Target, a GGDEF domain-containing protein from Deinococcus: MPLFSHGETLGILRVRPEIEGQSLPAELRETLPAVARQVALALAGLRLQERLHQQAIRDPLTGLFNRRHLEEALASAGAHAAATGEPLSLIALDVDHFKRFNDTFGHEAGDAVLVRVGAALRDLVPPGAVPARPGGEEFTLLLPGLDTGAAAELAERLRETVAGWSLSHAGMALGQVTVSLGVAALGVHAPAPDGLPRVADEALYAAKAAGRNRVVIARGAEAGSPGVLAY

Starting design, an 81-residue minibinder: DEKEFIKRLYRKVKDFQKSLKKNLKRIRKETRFASPEYRQEKLVDLAVSLMKKLLKFVEKGGYKVEFDEKKFREENRKALQ

In silico complex, binder last:
Amino acid sequence: MPLFSHGETLGILRVRPEIEGQSLPAELRETLPAVARQVALALAGLRLQERLHQQAIRDPLTGLFNRRHLEEALASAGAHAAATGEPLSLIALDVDHFKRFNDTFGHEAGDAVLVRVGAALRDLVPPGAVPARPGGEEFTLLLPGLDTGAAAELAERLRETVAGWSLSHAGMALGQVTVSLGVAALGVHAPAPDGLPRVADEALYAAKAAGRNRVVIARGAEAGSPGVLAY
Amino acid sequence: DEKEFIKRLYRKVKDFQKSLKKNLKRIRKETRFASPEYRQEKLVDLAVSLMKKLLKFVEKGGYKVEFDEKKFREENRKALQ
């Protein structure tokens, strides 16, 4: 008959004798609350461990993965691609003119833009992708299973999405924000996984030098030119 | 008897704690690059599964157990955010 509710993390639990009208044995009446407390503590420990783990692997501003976790993901995805022959691509992304944006609108508005970019990355990437913010205005997408073409299509969708925003923060219109993106694929533009970020960064730099707000695909083994191709 | 059942119940709680730790490590590895929401749901599923196993032992002792799984899931989802 009486309901016995345990702890914030357990929900509602009721234990009673199978035969109605009987009471629980005295020792069990004392034991069940002690058991419930031990279970509640174990579940609270799980919550704390998971919170600490998420803090260790994620960027606190955007909730994307941090640099350290991206490096681990790259090593793991590279080994998998080498073993299976599956494609692996990487997109390097920067927010265009971000320092000037912060100088104009303040650091809090800049953070709001970074948060918005982070959300767009999470929403648009396929399952299994590793979206990360390794630093400042830099974002990286590690894309297991996507070849150059598929990665470039995703990069262009991201560029268009960001360019199309009408942004405001604290009642103030922020103007147009754009991103520049560099795309590279393992085995096409970089021979090994650890070179993939550098090659994508070179393509990103070329996108910025070409006028920003664009996607550039890295150069493959094309004769006569260093490292980067325009898309 | 009652004393033996209680002794075994405490052993089952220790099994719950050990299984939680072991399966947390496994789930972290399996969901390493998954969304936070997907990992959260896997952890809630783990908590429910282990709770049901413990409560089934209580039922075998001759007791009726009522467990609000829906509320338990919701509370654990909030706690893991």
């Amino acid at each position: 008959m009486p309901l016995f509710s345990h702890g914030e993390t357990l929900g509602i639990l009721r234990v009673r004798p199978e035969i109605e009208g009987q009471s629980l044995p005295a020792e069990l009446r004392e034991t069940l609350p002690a058991v419930a407390r031990q279970v509640a503590l174990a579940l609270a420990g799980l919550r704390l461990q998971e919170r600490l783990h998420q803090q260790a692997i994620r960027d606190p501003l955007t909730g994307l993965f941090n640099r350290r976790h991206l490096e681990e993901a790259l090593a793991s995805a590279g080994a998998h691609a080498a073993a299976t022959g599956e494609p692996l691509s990487l997109i390097a992304l920067d927010v265009d003119h971000f320092k000037r944006f912060n100088d104009t609108f303040g650091h809090e508005a800049g953070d709001a833009v970074l948060v918005r970019v982070g959300a767009a990355l999470r929403d648009l990437v396929p399952p299994g992708a590793v979206p990360a913010r390794p630093g400042g205005e830099e974002f990286t997408l590690l894309l297991p299973g996507l070849d150059t073409g598929a990665a470039a299509e995703l990069a262009e969708r991201l560029r268009e999405t960001v360019a199309g925003w009408s942004l405001s923060h604290a009642g103030m219109a922020l103007g147009q924000v754009t991103v520049s993106l560099g795309v590279a694929a393992l085995g096409v533009h970089a021979p090994a996984p650890d070179g993939l970020p550098r090659v994508a960064d070179e393509a990103l730099y070329a996108a910025k030098a070409a006028g920003r707000n664009r996607v550039v695909i890295a150069r493959g083994a094309e004769a006569g030119s260093p490292g980067v191709l325009a898309y | 008897d009652e004393k033996e059942f209680i002794k075994r119940l405490y052993r089952k709680v220790k099994d719950f704690q050990k299984s939680l730790k072991k399966n947390l490590k496994r789930i972290r590895k399996e969901t390493r690059f998954a969304s936070p929401e997907y990992r959260q749901e896997k952890l809630v599923d783990l908590a429910v599964s282990l709770m049901k196993k413990l409560l089934k032992f209580v039922e075998k002792g001759g007791y009726k157990v009522e467990f609000d799984e829906k509320k338990f899931r919701e509370e654990n989802r909030k706690a893991l955010q």

The site centers on a long target helix, largely hydrophobic from L28 to L46 and polar from R47 to Q54. The binder lays its first helix along it, pairs a short strand with target I12 through E18, and extends a loop toward target H69 through S76. All structures and outcomes here come from computation, not experiment. Each candidate is compared with the running best, and its swaps carry forward only if it comes out ahead.

## Candidate 1

Swapping L to Y at position 43 and V to I at position 58 is likely a wash. Binder Y43 still packs against target E50 and adds a hydrogen bond to it, while binder I58, like the valine, only grazes the target. Binder R32 loses its bonds to target H69 and E72, which may offset the gain.

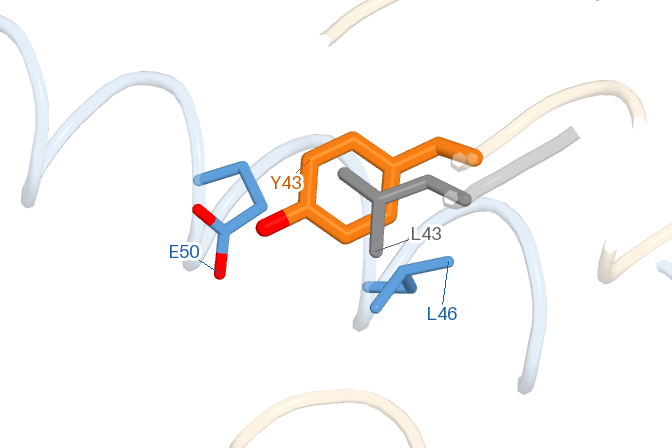
L to Y at position 43 near target L46 and E50, with the old side chain gray, the new one orange and target residues blue. Throughout, dashed lines are the polar contacts of just the one model drawn; the description keeps to bonds found in a majority of the models.

## Candidate 2

With K to N at position 64 and F to Y at position 72, affinity will probably decrease. The shorter binder N64 keeps the backbone hydrogen bond to target R16 but no longer lies against R16 and E18. Binder Y72 trades target T9 and L43 for I12, perhaps to accommodate its hydroxyl. Either shift could be responsible.

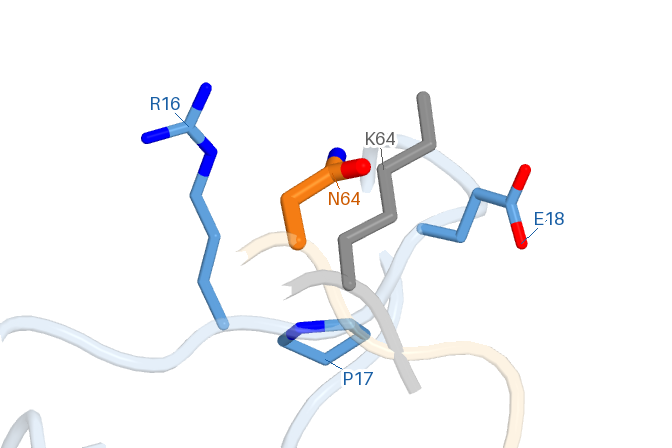
K to N at position 64, beside target R16, P17 and E18.

## Candidate 3

Note: Q to R at position 17 plus K to I at position 64 is expected to leave the complex about as stable. Binder R17 settles against target A42. Binder I64 retains the lysine's contacts with target R16 and E18, without placing a positive charge beside R16. Any benefit may be canceled by the loss of binder R32's salt bridge to target E72.

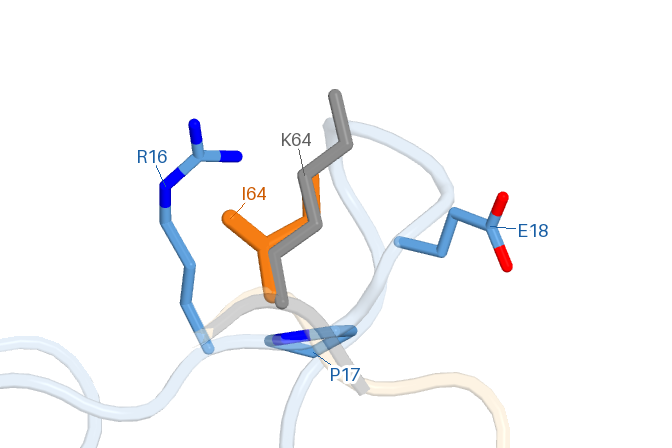
K to I at position 64, beside target R16, P17 and E18.

## Candidate 4

My guess is that F to K at position 72 with A to M at position 79 greatly weakens binding. No reliable complex emerges, so I can only reason from the old contacts. Binder F72 sits against target T9 and L43, an awkward place for a charge, and methionine may crowd target R47 where binder A79 fits.

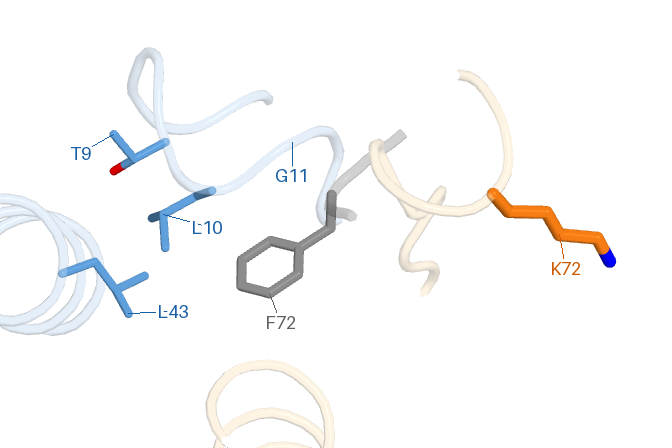
F to K at position 72, overlaid on the earlier pose near target T9 and L43.

## Candidate 5

Due to I to Y at position 6 and K to M at position 64, the predicted interaction is badly undermined. The binder's placement becomes uncertain. Binder I6 nestles among target E27, L28 and T31, where a tyrosine ring may be too large. Methionine looks the milder swap, since isoleucine preserves the contacts at 64, but neither is tested alone.

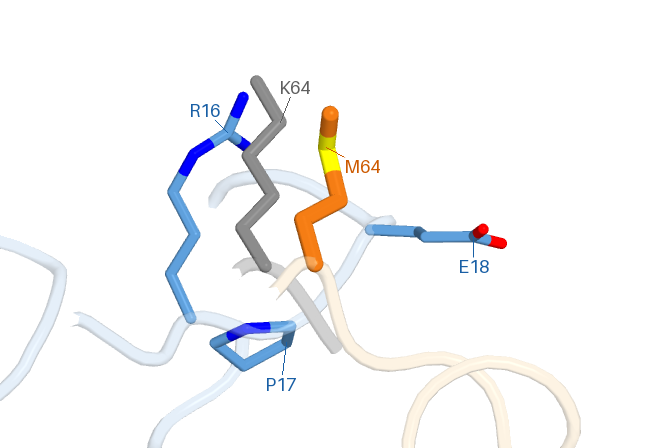
K to M at position 64, near target R16, P17 and E18.

## Candidate 6

Under V to A at position 13 and L to N at position 24, predicted binding is improved. Binder A13 still reaches target V35 and Q38, and binder N24 keeps target L46 while releasing Q49. Binder Q17 now meets target A42, so smaller side chains may let the helices sit closer. Binder R28's salt bridge to target E50 disappears, however, and the contacts don't fully explain the gain. This becomes the running best.

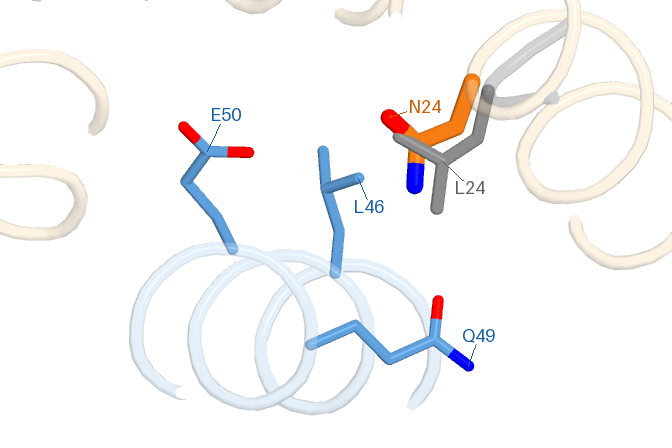
L to N at position 24, facing target L46, Q49 and E50.

## Candidate 7

Swapping L to F at position 54 and K to I at position 64 is likely a major setback. Binder I64 again preserves the strand contacts. Binder F54 presses on target V35, which the leucine hardly reached, while binder I6, L9 and A13 lose contact with target T31, V35 and Q38, respectively. I suspect the ring wedges the helices apart.

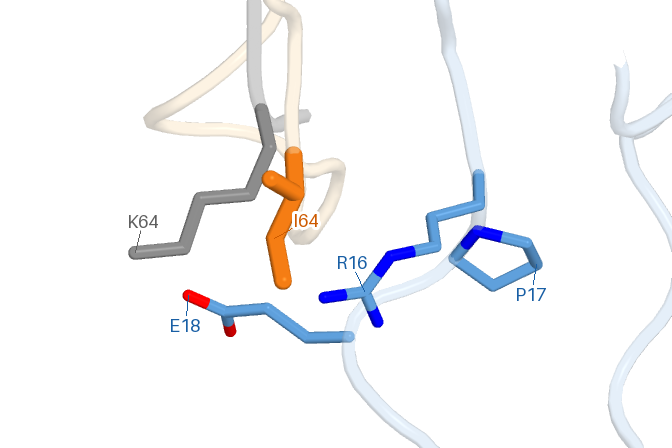
K to I at position 64, with target R16, P17 and E18.

## Candidate 8

In the event of D to P at position 68 and N to S at position 76, affinity will probably drop. Binder P68 still touches target I12, but the backbone hydrogen bond is gone, consistent with proline having no amide hydrogen to donate. Binder S76 loses the asparagine's faint contact with target L43 and R47, and binder F16 and F72 both leave target L43.

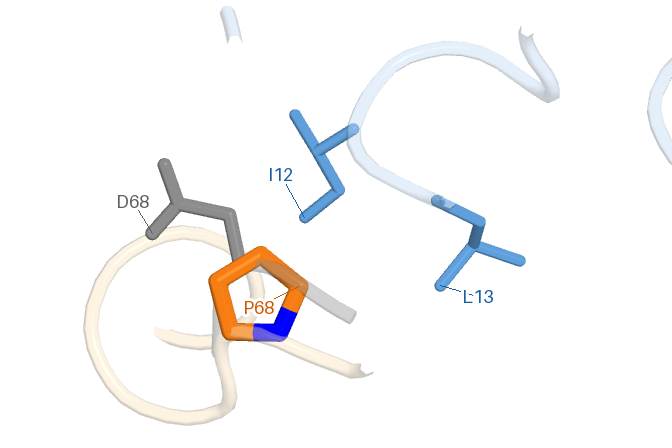
D to P at position 68, next to target I12 and L13.

## Candidate 9

Note: F to V at position 33 with P to K at position 36 is expected to weaken the complex severely. The prediction finds no dependable arrangement. Binder F33 spans target H69, A73, S76 and V130, a patch that valine is probably too small to cover. Replacing binder P36, which rests on target R58, could also loosen the start of the second helix.

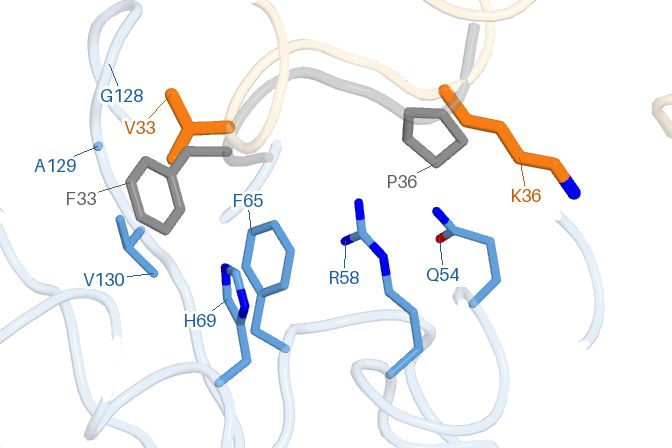
F to V at position 33 and P to K at position 36, near target Q54, R58, H69 and V130.

## Candidate 10

My guess is that L to I at position 43 with F to R at position 72 sharply weakens binding. There is no trustworthy pose to inspect. Isoleucine is a modest change beside target E50, whereas arginine brings a charge to where binder F72 meets target L3, I12 and L43. Every replacement at 72 has been more polar and part of a losing pair, suggesting this spot prefers a nonpolar side chain.

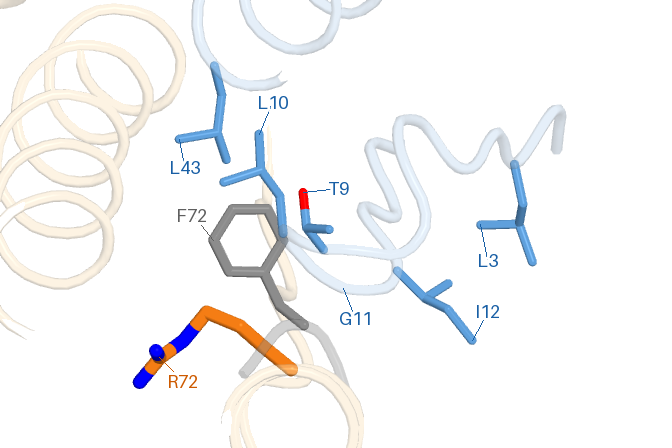
F to R at position 72, among target L3, I12 and L43.

## Candidate 11

Due to G to F at position 62 and L to Q at position 80, the modeled interaction is heavily undermined. The docking becomes unclear. Binder G62 makes a backbone hydrogen bond with target E18, possibly using a conformation that phenylalanine adopts poorly. Glutamine also gives up the hydrophobic surface that binder L80 lays against target R47 and E50.

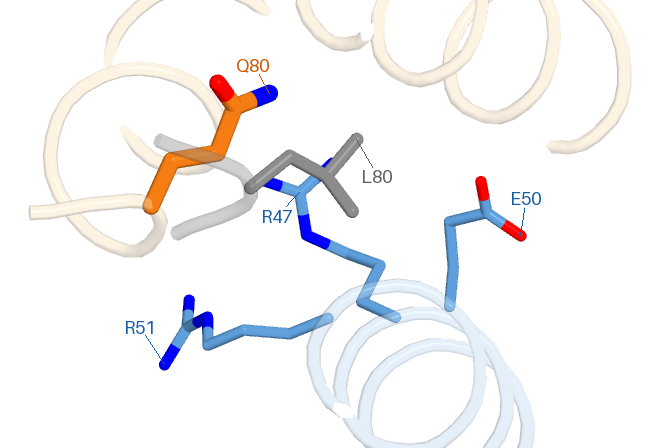
L to Q at position 80, by target R47, E50 and R51.

## Candidate 12

Under L to W at position 9 and R to K at position 32, predicted binding is strongly impaired. No convincing complex forms. Binder L9 fits against target T31 and V35, where tryptophan may simply lack room. Binder R32 bonds to target H69 through its backbone, which lysine could do too, so I lean toward bulk as the cause.

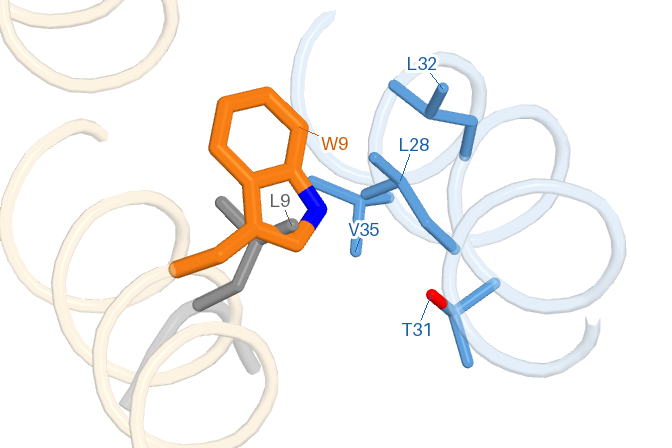
L to W at position 9, facing target L28, T31, L32 and V35.

## Candidate 13

Swapping F to M at both positions 33 and 67 is likely a large setback. Binder M67 keeps target I12 and L13, but binder M33 abandons target H69, A73, S76 and V130 for G128. Binder F16 also slips off target A42 and L43. Together with the valine result, this suggests position 33 benefits from a broad, rigid ring.

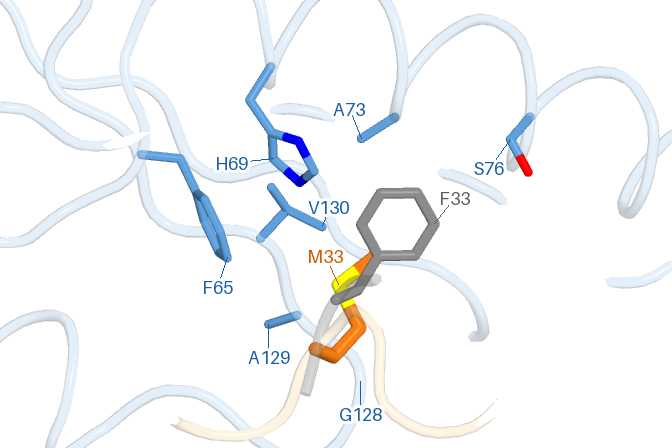
F to M at position 33, near target H69, A73, S76, G128 and V130.

## Candidate 14

With L to K at position 55 and Y to E at position 63, affinity will probably fall steeply. The binder has no well-defined position. Binder L55 normally touches target L13, and binder Y63 covers target L24, P25 and L28. Both swaps put charges against hydrophobic surfaces, where shedding water is costly.

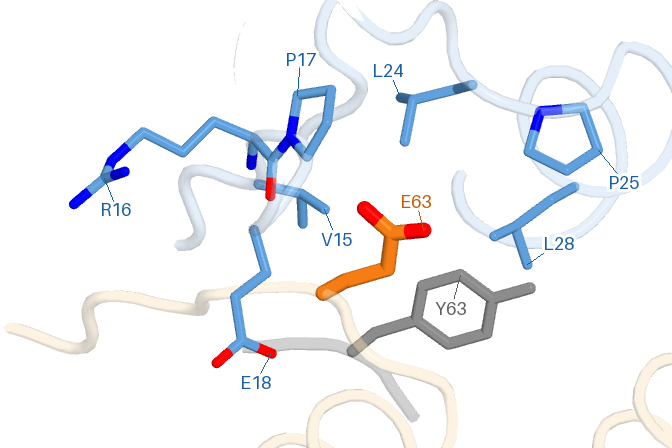
Y to E at position 63, near target L24, P25 and L28.

## Candidate 15

Note: P to K at position 36 with K to I at position 64 is expected to strengthen the complex. Binder K36 lies against target Q54, whereas the proline touched R58. Binder I64 holds target R16 and E18, and its branched, uncharged side chain suits a strand beside an arginine. Neither swap is isolated, but their success together points toward V33 in candidate 9 and F54 in candidate 7 as the trouble. This is the new running best.

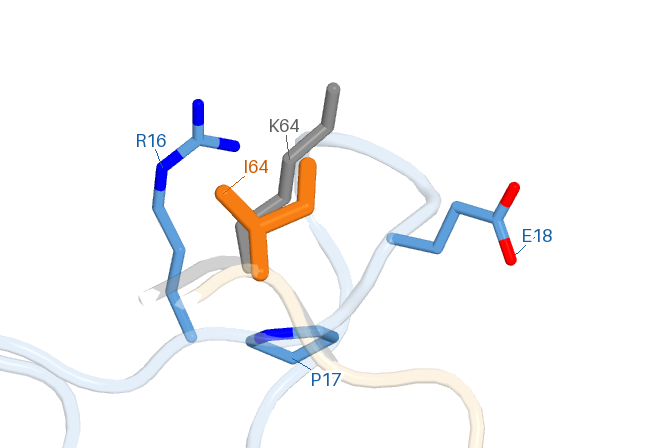
K to I at position 64, alongside target R16, P17 and E18.

## Candidate 16

My guess is that F to R at position 5 with K to Y at position 71 weakens binding considerably. Binder Y71 touches target I12 just as the lysine does, but binder R5 finds no lasting contact where the phenylalanine covered target L28. Binder E66 also loses its salt bridges to target R14 and R16. Both losses plausibly contribute.

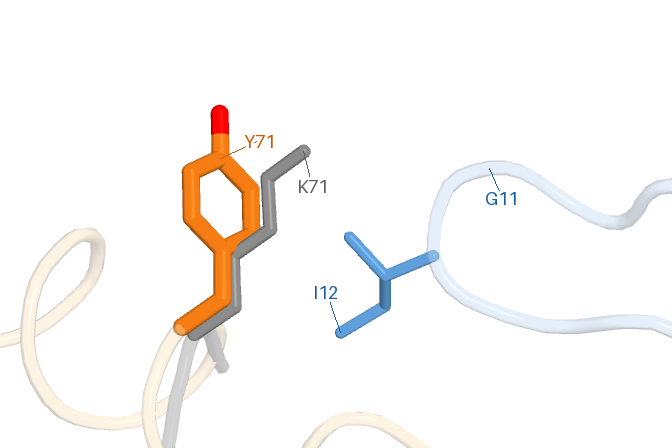
K to Y at position 71, beside target G11 and I12.

## Candidate 17

Due to R to K at position 39 and E to R at position 66, the computed interaction is seriously undermined. No pose is credible. Lysine could in principle keep binder R39's salt bridge to target E50. Binder E66, however, pairs with target R14 and R16, so reversing its charge probably turns attraction into repulsion.

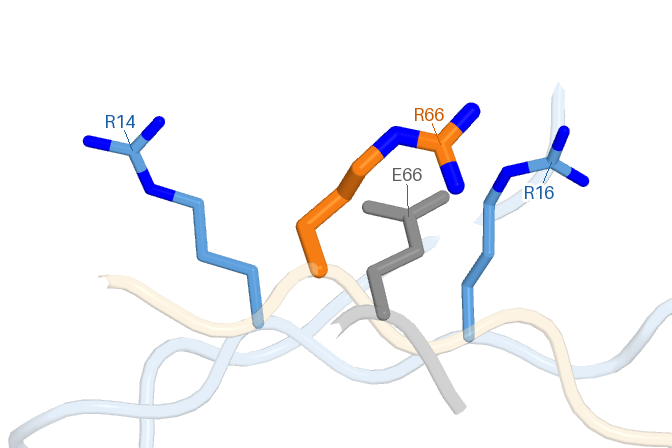
E to R at position 66, opposite target R14 and R16.

## Candidate 18

Under L to N at position 55 and A to K at position 79, predicted binding is greatly impaired. Again the complex is unresolved. Asparagine removes binder L55's hydrophobic match to target L13, and binder K79 would bring bulk and like charge to target R47. Both positions have also featured in earlier losing pairs, though always with another swap.

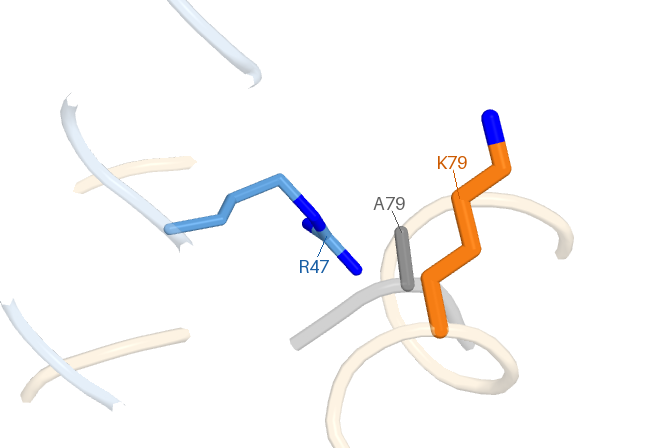
A to K at position 79, next to target R47.

## What the target wants

The overall best is candidate 15, predicted with a confident interface to bind far better than the start. It carries V to A at position 13, L to N at position 24, P to K at position 36 and K to I at position 64.

Final sequence: DEKEFIKRLYRKAKDFQKSLKKNNKRIRKETRFASKEYRQEKLVDLAVSLMKKLLKFVEKGGYIVEFDEKKFREENRKALQ

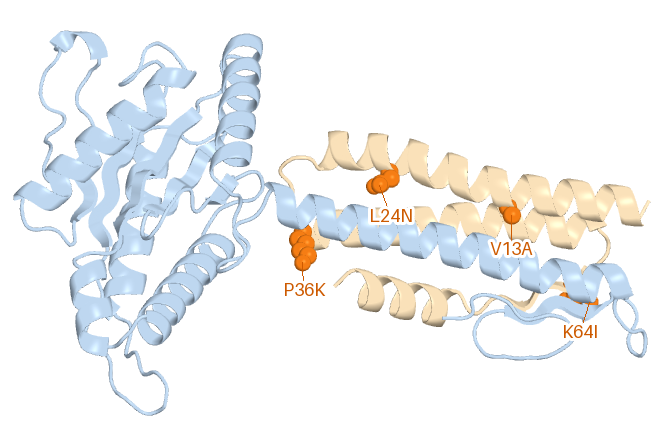
The whole final complex, with the target pale blue, the binder pale orange and the side chains that differ from the start as orange spheres.

The predictions favor a snug, mostly hydrophobic face along the target's long helix: binder F5, I6, L9, A13, F16 and L20, with a modest polar residue accepted at 24. They also favor aromatic rings at binder 33, 63 and 72, leucine at 55 against target L13, and a small residue at 79 beside target R47.

Along the strand, the favored designs keep backbone hydrogen bonds at binder 64, 66 and 68, with glutamate at 66 for target R14 and R16. The best combines isoleucine at 64 with lysine at 36 and retains binder R39 opposite target E50.

Since every swap comes in a pair, individual blame is an inference. With that caveat, the predictions argue against large rings at binder 6, 9, 54 and 62, charges at 5, 55, 63 and 72, proline at 68, and positive charge facing the target's arginines.